The surface covered by the binder was a largely hydrophobic patch of strands and loops, with a short helix on one side and a cluster of acidic side chains on another. It belonged to the PRC barrel domain of ribosome maturation factor RimM from Leptospira borgpetersenii serovar Hardjo-bovis. All structures and effects on binding described here were computed from a model's assessment of the interface, and none was measured.

Target sequence: KDEFYVRDLIGLQAIDEFGKSLNWKLTDIQDNPAHPILVFSKSEEEEILIPFLHVFVGELNLEKKTIVLIQPELWN

Starting minibinder, 75 residues: SALQEELITFMKAYLASNADDDDEIVAEVRAAIERVKAASGAERRRLFRPLTRLFFRAMRILRRKRRRRRRRRRQ

The two are predicted to dock like this:
């Protein structure tokens, strides 16, 4: 179940709580015993790491290929 | 709160996975965690946001260093 969704998460577009694109795509998921870490790429040399926790991650929409990120000012 | 404790637990686990790193940023995060743990009430809430910002910066720095080490080993 979770392994299937993990593979489907690559390529999701990050959006804010209002639906506005952050222009980041999910490119990697780091294994971590407590919670995985979502790795988004803005450019070849700029990555954003988001712990997969409800405080930071909202709705996932696999049909639209989007994932909501909460509190974006904490990642910049 | 329960969300704050969950995040602190995650921060500690993440830093433990990077135990071989003597980076100043790791020391800064550990010190900030201790300040939040020692605080209560309004002061704890005030200290929590700066800790979170620092931790996100630390994760990016440490991942960049791991990626550079992987490239060197493969060359």

The binder met this surface with its first and third helices. Its Leu7, Phe10, Phe56 and Met59 covered the hydrophobic patch, while its Arg49, Arg63 and Arg67 formed salt bridges with acidic target residues. Each trial was built on, and compared with, the best design so far, called the template.

Trial 1 made the replacement p.Phe10Arg in helix 1, where the phenylalanine lay against target His35, Ile37, Pro51 and Leu53. Predicted affinity was far lower. The model could no longer place the binder reliably, probably because a charged, flexible chain was a poor substitute for a ring among mostly nonpolar neighbours.

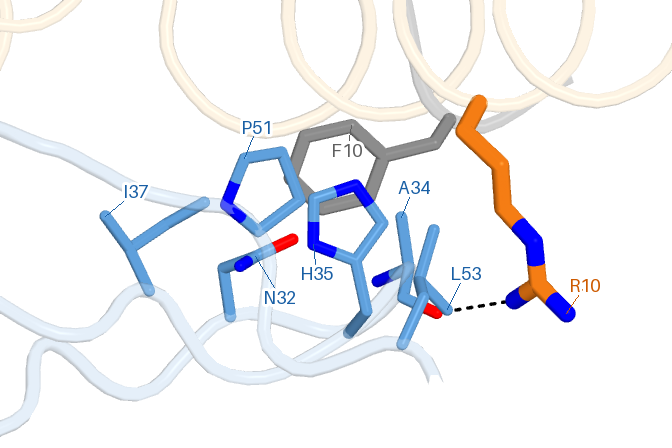
The p.Phe10Arg site, with the old side chain in gray, the new one in orange and target residues, including His35, Ile37, Pro51 and Leu53, in blue. Dashes in these pictures mark polar contacts in a single prediction; the discussion ignores those that don't recur across predictions.

In trial 2, p.Thr52Tyr changed a helix 3 threonine that touched target Phe56 and Leu74. This was predicted to weaken binding. No dependable arrangement of the complex emerged, and tyrosine may have been too bulky for the space.

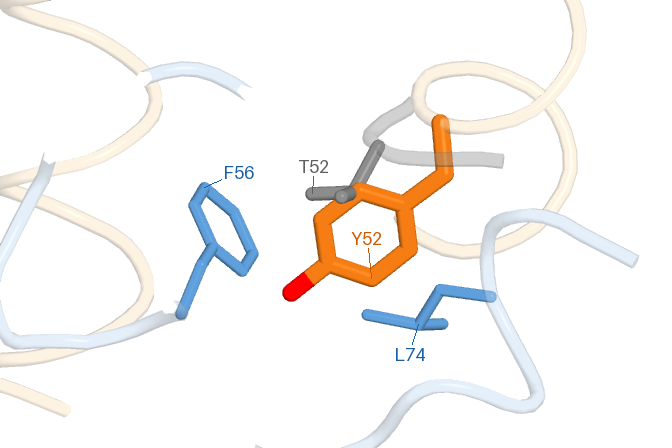
The p.Thr52Tyr site beside target Phe56 and Leu74.

Trial 3 tested p.Arg63Lys in helix 3. The arginine formed salt bridges with target Asp28 and Glu47 and rested on Val39 and Leu49. Predicted affinity was about the same, and the template stayed. Lysine kept the Glu47 bridge and the Leu49 contact, suggesting that a positive charge on a long chain did much of the work.

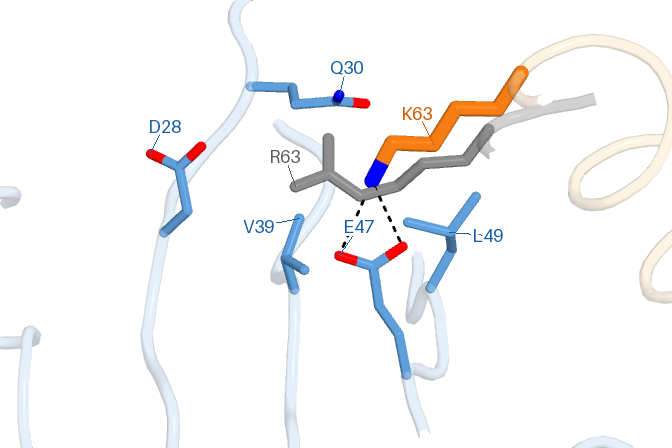
The p.Arg63Lys site with target Asp28, Val39, Glu47 and Leu49.

Trial 4, p.Phe55Leu, altered a helix 3 residue with no lasting target contact. The modelled interface improved, and this design became the template. Leucine also stayed off the target, but binder Leu3 now touched target His54, binder Glu6 hydrogen-bonded to that residue's backbone, and binder Phe56 reached target Leu49. The effect was presumably indirect, perhaps through the way the helices settled.

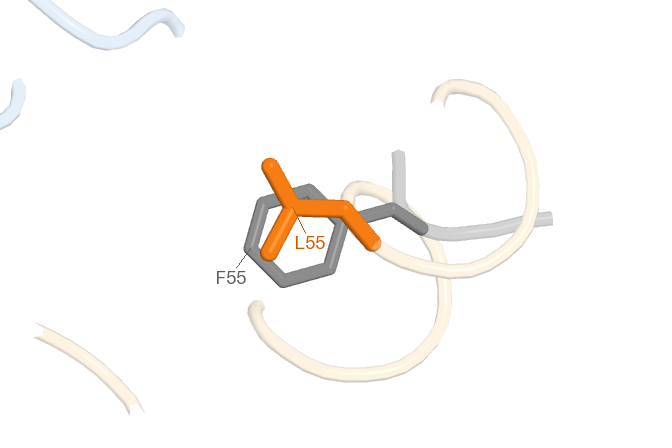
The p.Phe55Leu site, with no target residue near enough to draw.

In trial 5, p.Leu3Ala shortened a helix 1 side chain lying against target His54 and Val55. Predicted binding was essentially unchanged, so leucine stayed. Alanine only grazed Val55, and the hydrogen bond from binder Glu6 to His54 disappeared, implying that these contacts contributed little.

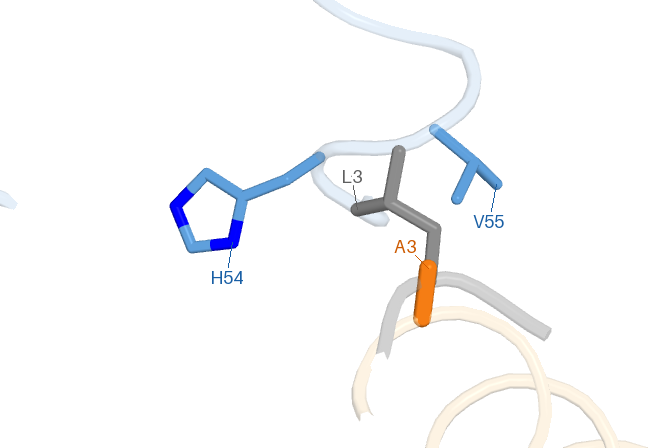
The p.Leu3Ala site beside target His54 and Val55.

Trial 6 combined p.Glu6Arg + p.Arg63Gln. Binder Glu6, in helix 1, touched target Leu53 and bonded to the His54 backbone, while binder Arg63 paired with target Asp28 and Glu47, hydrogen-bonded to Gln30 and lay on Val39 and Leu49. The result was a large predicted loss, with the binder's placement uncertain. Removing the positive charge that lysine had preserved was a plausible cause, but the charge reversal at position 6 could also have been responsible.

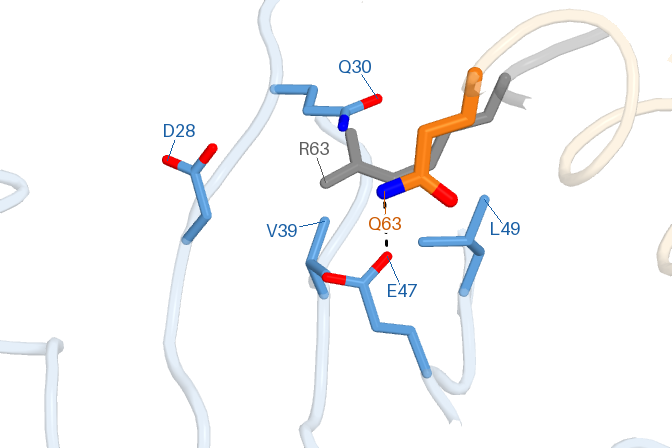
The p.Arg63Gln site with target Asp28, Gln30 and Glu47.

Trial 7 introduced p.Phe10Tyr + p.Arg66Ser. The phenylalanine sat among target His35, Ile37, Pro51 and Leu53, and the helix 3 arginine just brushed target Gln30. By the model, this design was far less likely to bind. Tyrosine exchanged Ile37 for target Ala34, serine made no lasting contact, and binder Arg53 reached target Leu74. The added hydroxyl may have displaced the ring, though this trial could not separate the two replacements.

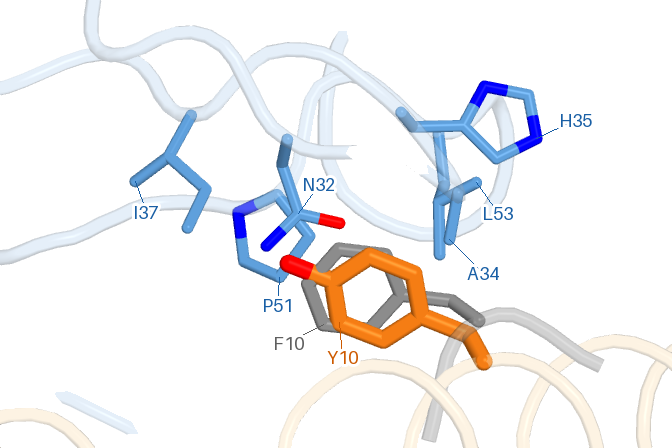
The p.Phe10Tyr site among target Ala34, His35, Ile37, Pro51 and Leu53.

Trial 8 changed the middle of helix 3 with p.Phe56Trp + p.Met59Gln. The binder's Phe56 contacted target Leu49, Ile50, Pro51, Phe56, Leu74 and Trp75, and the methionine shared Leu49 and Pro51. The modelled interface deteriorated sharply. Tryptophan touched only target Trp75 and Asn76, while glutamine hydrogen-bonded to the Leu49 backbone. Binder Arg53 and Arg67 lost their links to target Glu73 and Glu47, respectively. The larger ring may not have fitted, or the loss of methionine's packing may have mattered.

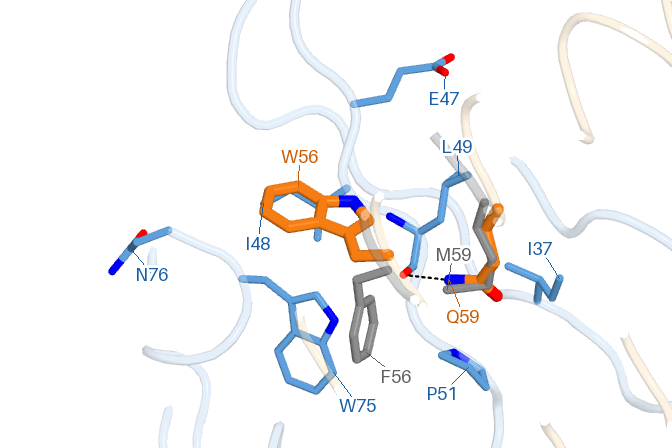
The p.Phe56Trp + p.Met59Gln sites with target Leu49, Pro51, Trp75 and Asn76.

In trial 9, p.Phe56His replaced that same ring, which spanned the patch from target Leu49 to Trp75. Predicted affinity was higher, and histidine entered the template. It lay against target Ile48, Leu49 and Trp75 and hydrogen-bonded to the backbones of the latter two. Helix 1 contacts also shifted, with binder Leu3, Glu6 and Leu7 gaining target Phe56, Val55 and Trp75, respectively, as Leu3 left target His54 and Glu6 left both His54 and Leu53. A compact ring with polar nitrogens probably suited a site where backbone groups lay exposed among hydrophobic side chains.

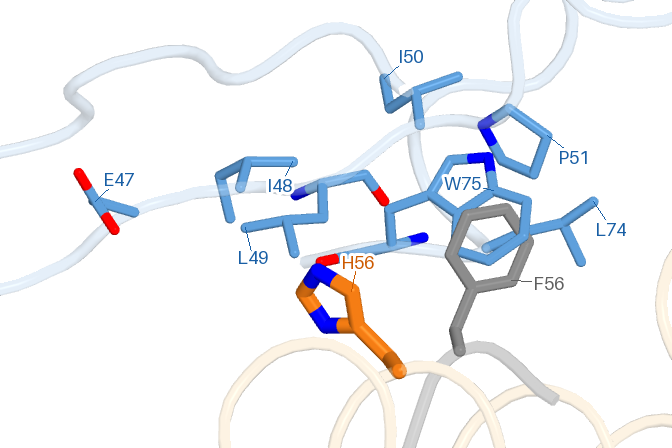
The p.Phe56His site with target Ile48, Leu49 and Trp75.

Trial 10 applied p.Phe10Arg to the new template, in which the ring touched target Ala34, His35, Ile37, Pro51 and Leu53. The replacement was predicted to weaken binding. Arginine kept only Leu53, and new contacts from binder Leu3, Tyr14 and Thr52 to target Gln71, Asn32 and Leu74, respectively, apparently did not make up for the lost packing.

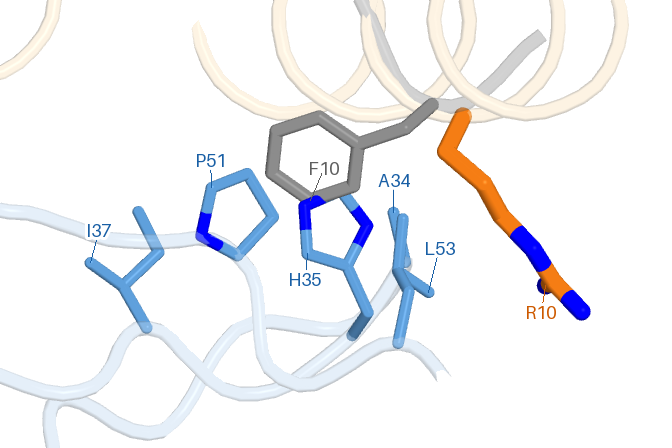
The p.Phe10Arg site with target Ala34, His35, Ile37, Pro51 and Leu53.

Trial 11 tested p.Tyr14Trp, at a helix 1 position resting on target Ile37. It brought a predicted gain and was carried forward. Tryptophan only skimmed target Asn32 and Ile37. Binder Phe48 and Arg60 gained packing on target Leu74 and Leu49, respectively, but Arg60 lost a salt bridge to target Glu46, and binder Leu7 and Met59 left target Trp75. These mixed changes did not explain the gain.

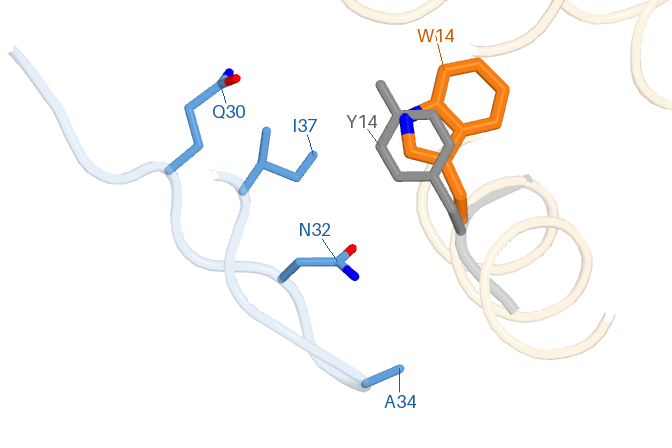
The p.Tyr14Trp site near target Asn32 and Ile37.

In trial 12, p.His56Leu replaced the histidine that touched target Ile48 and bonded to the backbones of Leu49 and Trp75. Predicted affinity was much lower. Leucine made only glancing contact with target Leu49 and Pro51, and binder Leu3 and Glu6 returned to target His54. Having neither a flat ring nor hydrogen-bonding atoms, the leucine side chain probably could not hold this site.

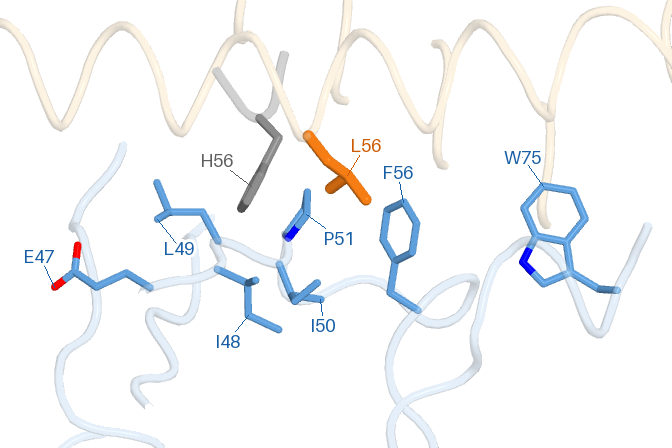
The p.His56Leu site with target Ile48, Leu49, Pro51 and Trp75.

Trial 13 examined p.Phe10Tyr alone, at the ring surrounded by target His35, Ile37, Pro51 and Leu53. The modelled interface deteriorated. Tyrosine again traded Ile37 for Ala34, while binder Leu3 lost target Val55 and binder Arg63 gained a hydrogen bond to target Gln30. Even one hydroxyl seemed unwelcome here, perhaps because a polar group is costly to bury without a partner.

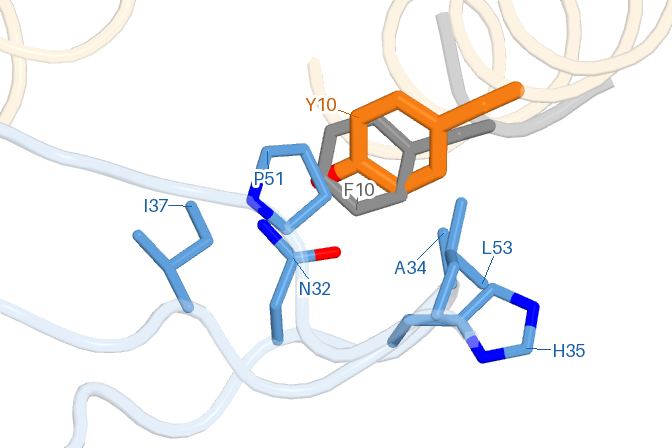
The p.Phe10Tyr site beside target Ala34, His35, Ile37, Pro51 and Leu53.

Trial 14 paired p.Thr52Val + p.Leu55Phe, at two helix 3 positions that by then both touched target Trp75. The design was more likely to bind, by the model, and became the template. Valine contacted target Leu74 and Trp75, whereas the restored phenylalanine scarcely reached Trp75. Binder Leu7 and Met59 regained Trp75, although Met59 left target Pro51 and binder Phe48 left target Leu74. Valine resembles threonine with a methyl in place of the hydroxyl, which may have suited this nonpolar spot, but neither replacement could be credited alone.

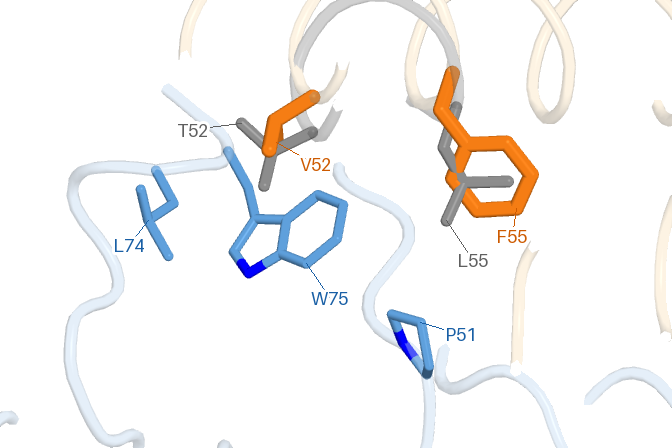
The p.Thr52Val + p.Leu55Phe sites with target Pro51, Leu74 and Trp75.

In trial 15, p.Leu7Val shortened a helix 1 residue lying against target Phe56 and Trp75. A predicted loss followed. Valine kept Phe56 but missed Trp75, and binder Leu3 also lost contact with target Phe56. Leucine's extra reach was probably useful, and valine is also less suited to helices.

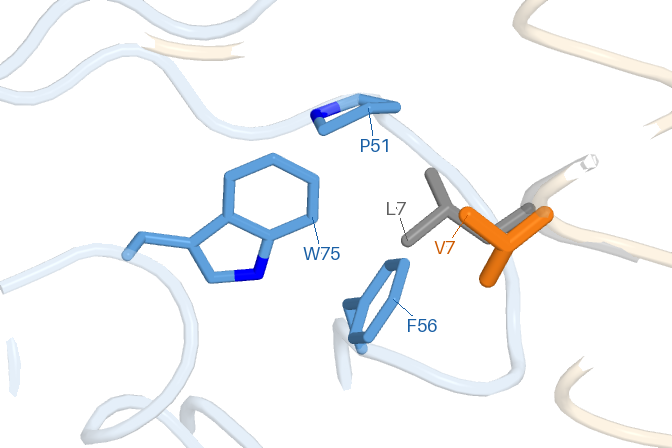
The p.Leu7Val site with target Pro51, Phe56 and Trp75.

Trial 16, p.Arg45Asp, reversed a helix 3 charge that had no regular partner on the target. Predicted affinity held about level, and the template was kept. Aspartate found no partner either, so the position was probably too distant to matter.

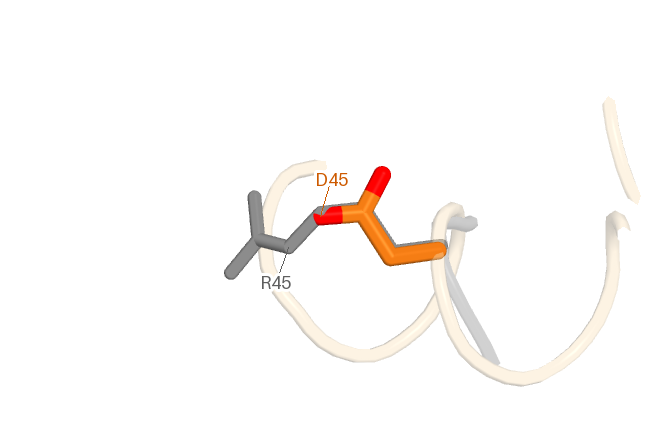
The p.Arg45Asp site, with no target residue within drawing distance.

Trial 17 made p.Glu34Ala in helix 2, at a residue clear of the target. The modelled interface was neither better nor worse, and the replacement was not adopted. Alanine likewise made no lasting contact, consistent with this helix serving as scaffold.

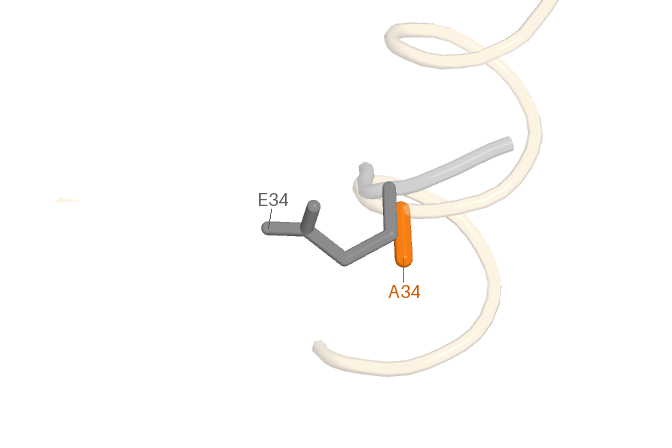
The p.Glu34Ala site, with no target residue close enough to show.

In trial 18, p.Ser17Ala changed a helix 1 serine that touched target Pro33. Predicted binding was much the same, so serine remained. Alanine kept the contact, suggesting that the hydroxyl was dispensable.

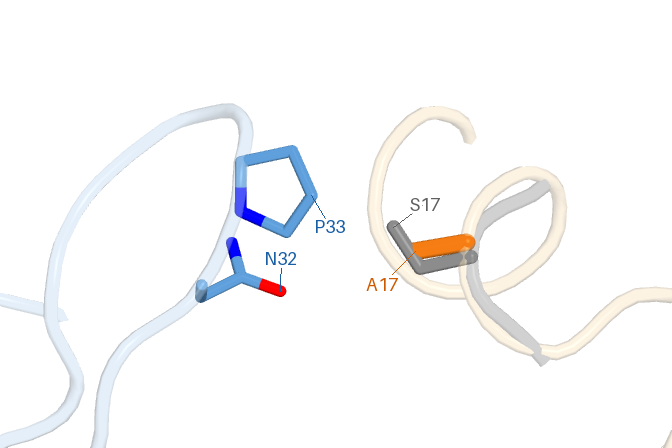
The p.Ser17Ala site beside target Asn32 and Pro33.

The best design overall was the template from trial 14, with a confidently modelled interface and far higher predicted affinity than the start. It carried p.Tyr14Trp + p.Thr52Val + p.Phe56His, position 55 having returned to phenylalanine.

Final sequence: SALQEELITFMKAWLASNADDDDEIVAEVRAAIERVKAASGAERRRLFRPLVRLFHRAMRILRRKRRRRRRRRRQ

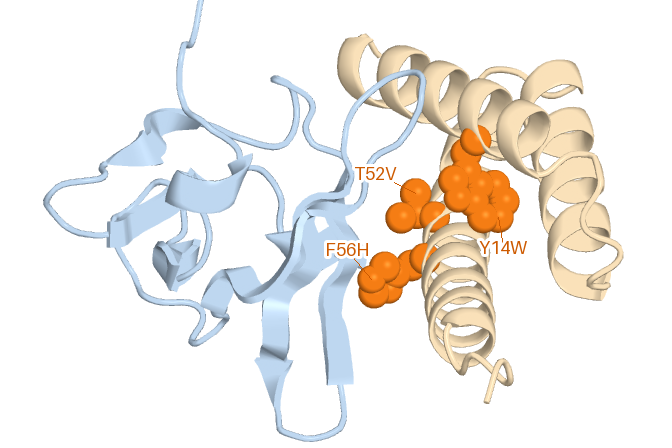
The whole final complex, with the target in pale blue, the binder in pale orange and side chains that differ from the start as orange spheres.

Against this target, the predictions favored closely fitted hydrophobic packing with a few well-placed polar groups. On helix 1, that meant phenylalanine at position 10 against target His35, Ile37, Pro51 and Leu53, and leucine at 7 reaching target Phe56 and Trp75. Tryptophan was preferred to tyrosine at 14, for unclear reasons. On helix 3, they favored histidine at 56, which could both pack and bond to the backbone of target Leu49. Around it, the best design had a small nonpolar residue at 52 beside target Leu74 and Trp75, methionine at 59 over target Ile37, Leu49 and Trp75, and a long, positively charged side chain at 63 facing target Asp28 and Glu47.

The predictions argued against arginine or tyrosine at binder position 10, valine at 7, tyrosine at 52 and leucine at 56. Tryptophan at 56 with glutamine at 59, and arginine at 6 with glutamine at 63, were disfavored as pairs. The replacements tried at binder positions 3, 17, 34 and 45 left predicted binding about where it was.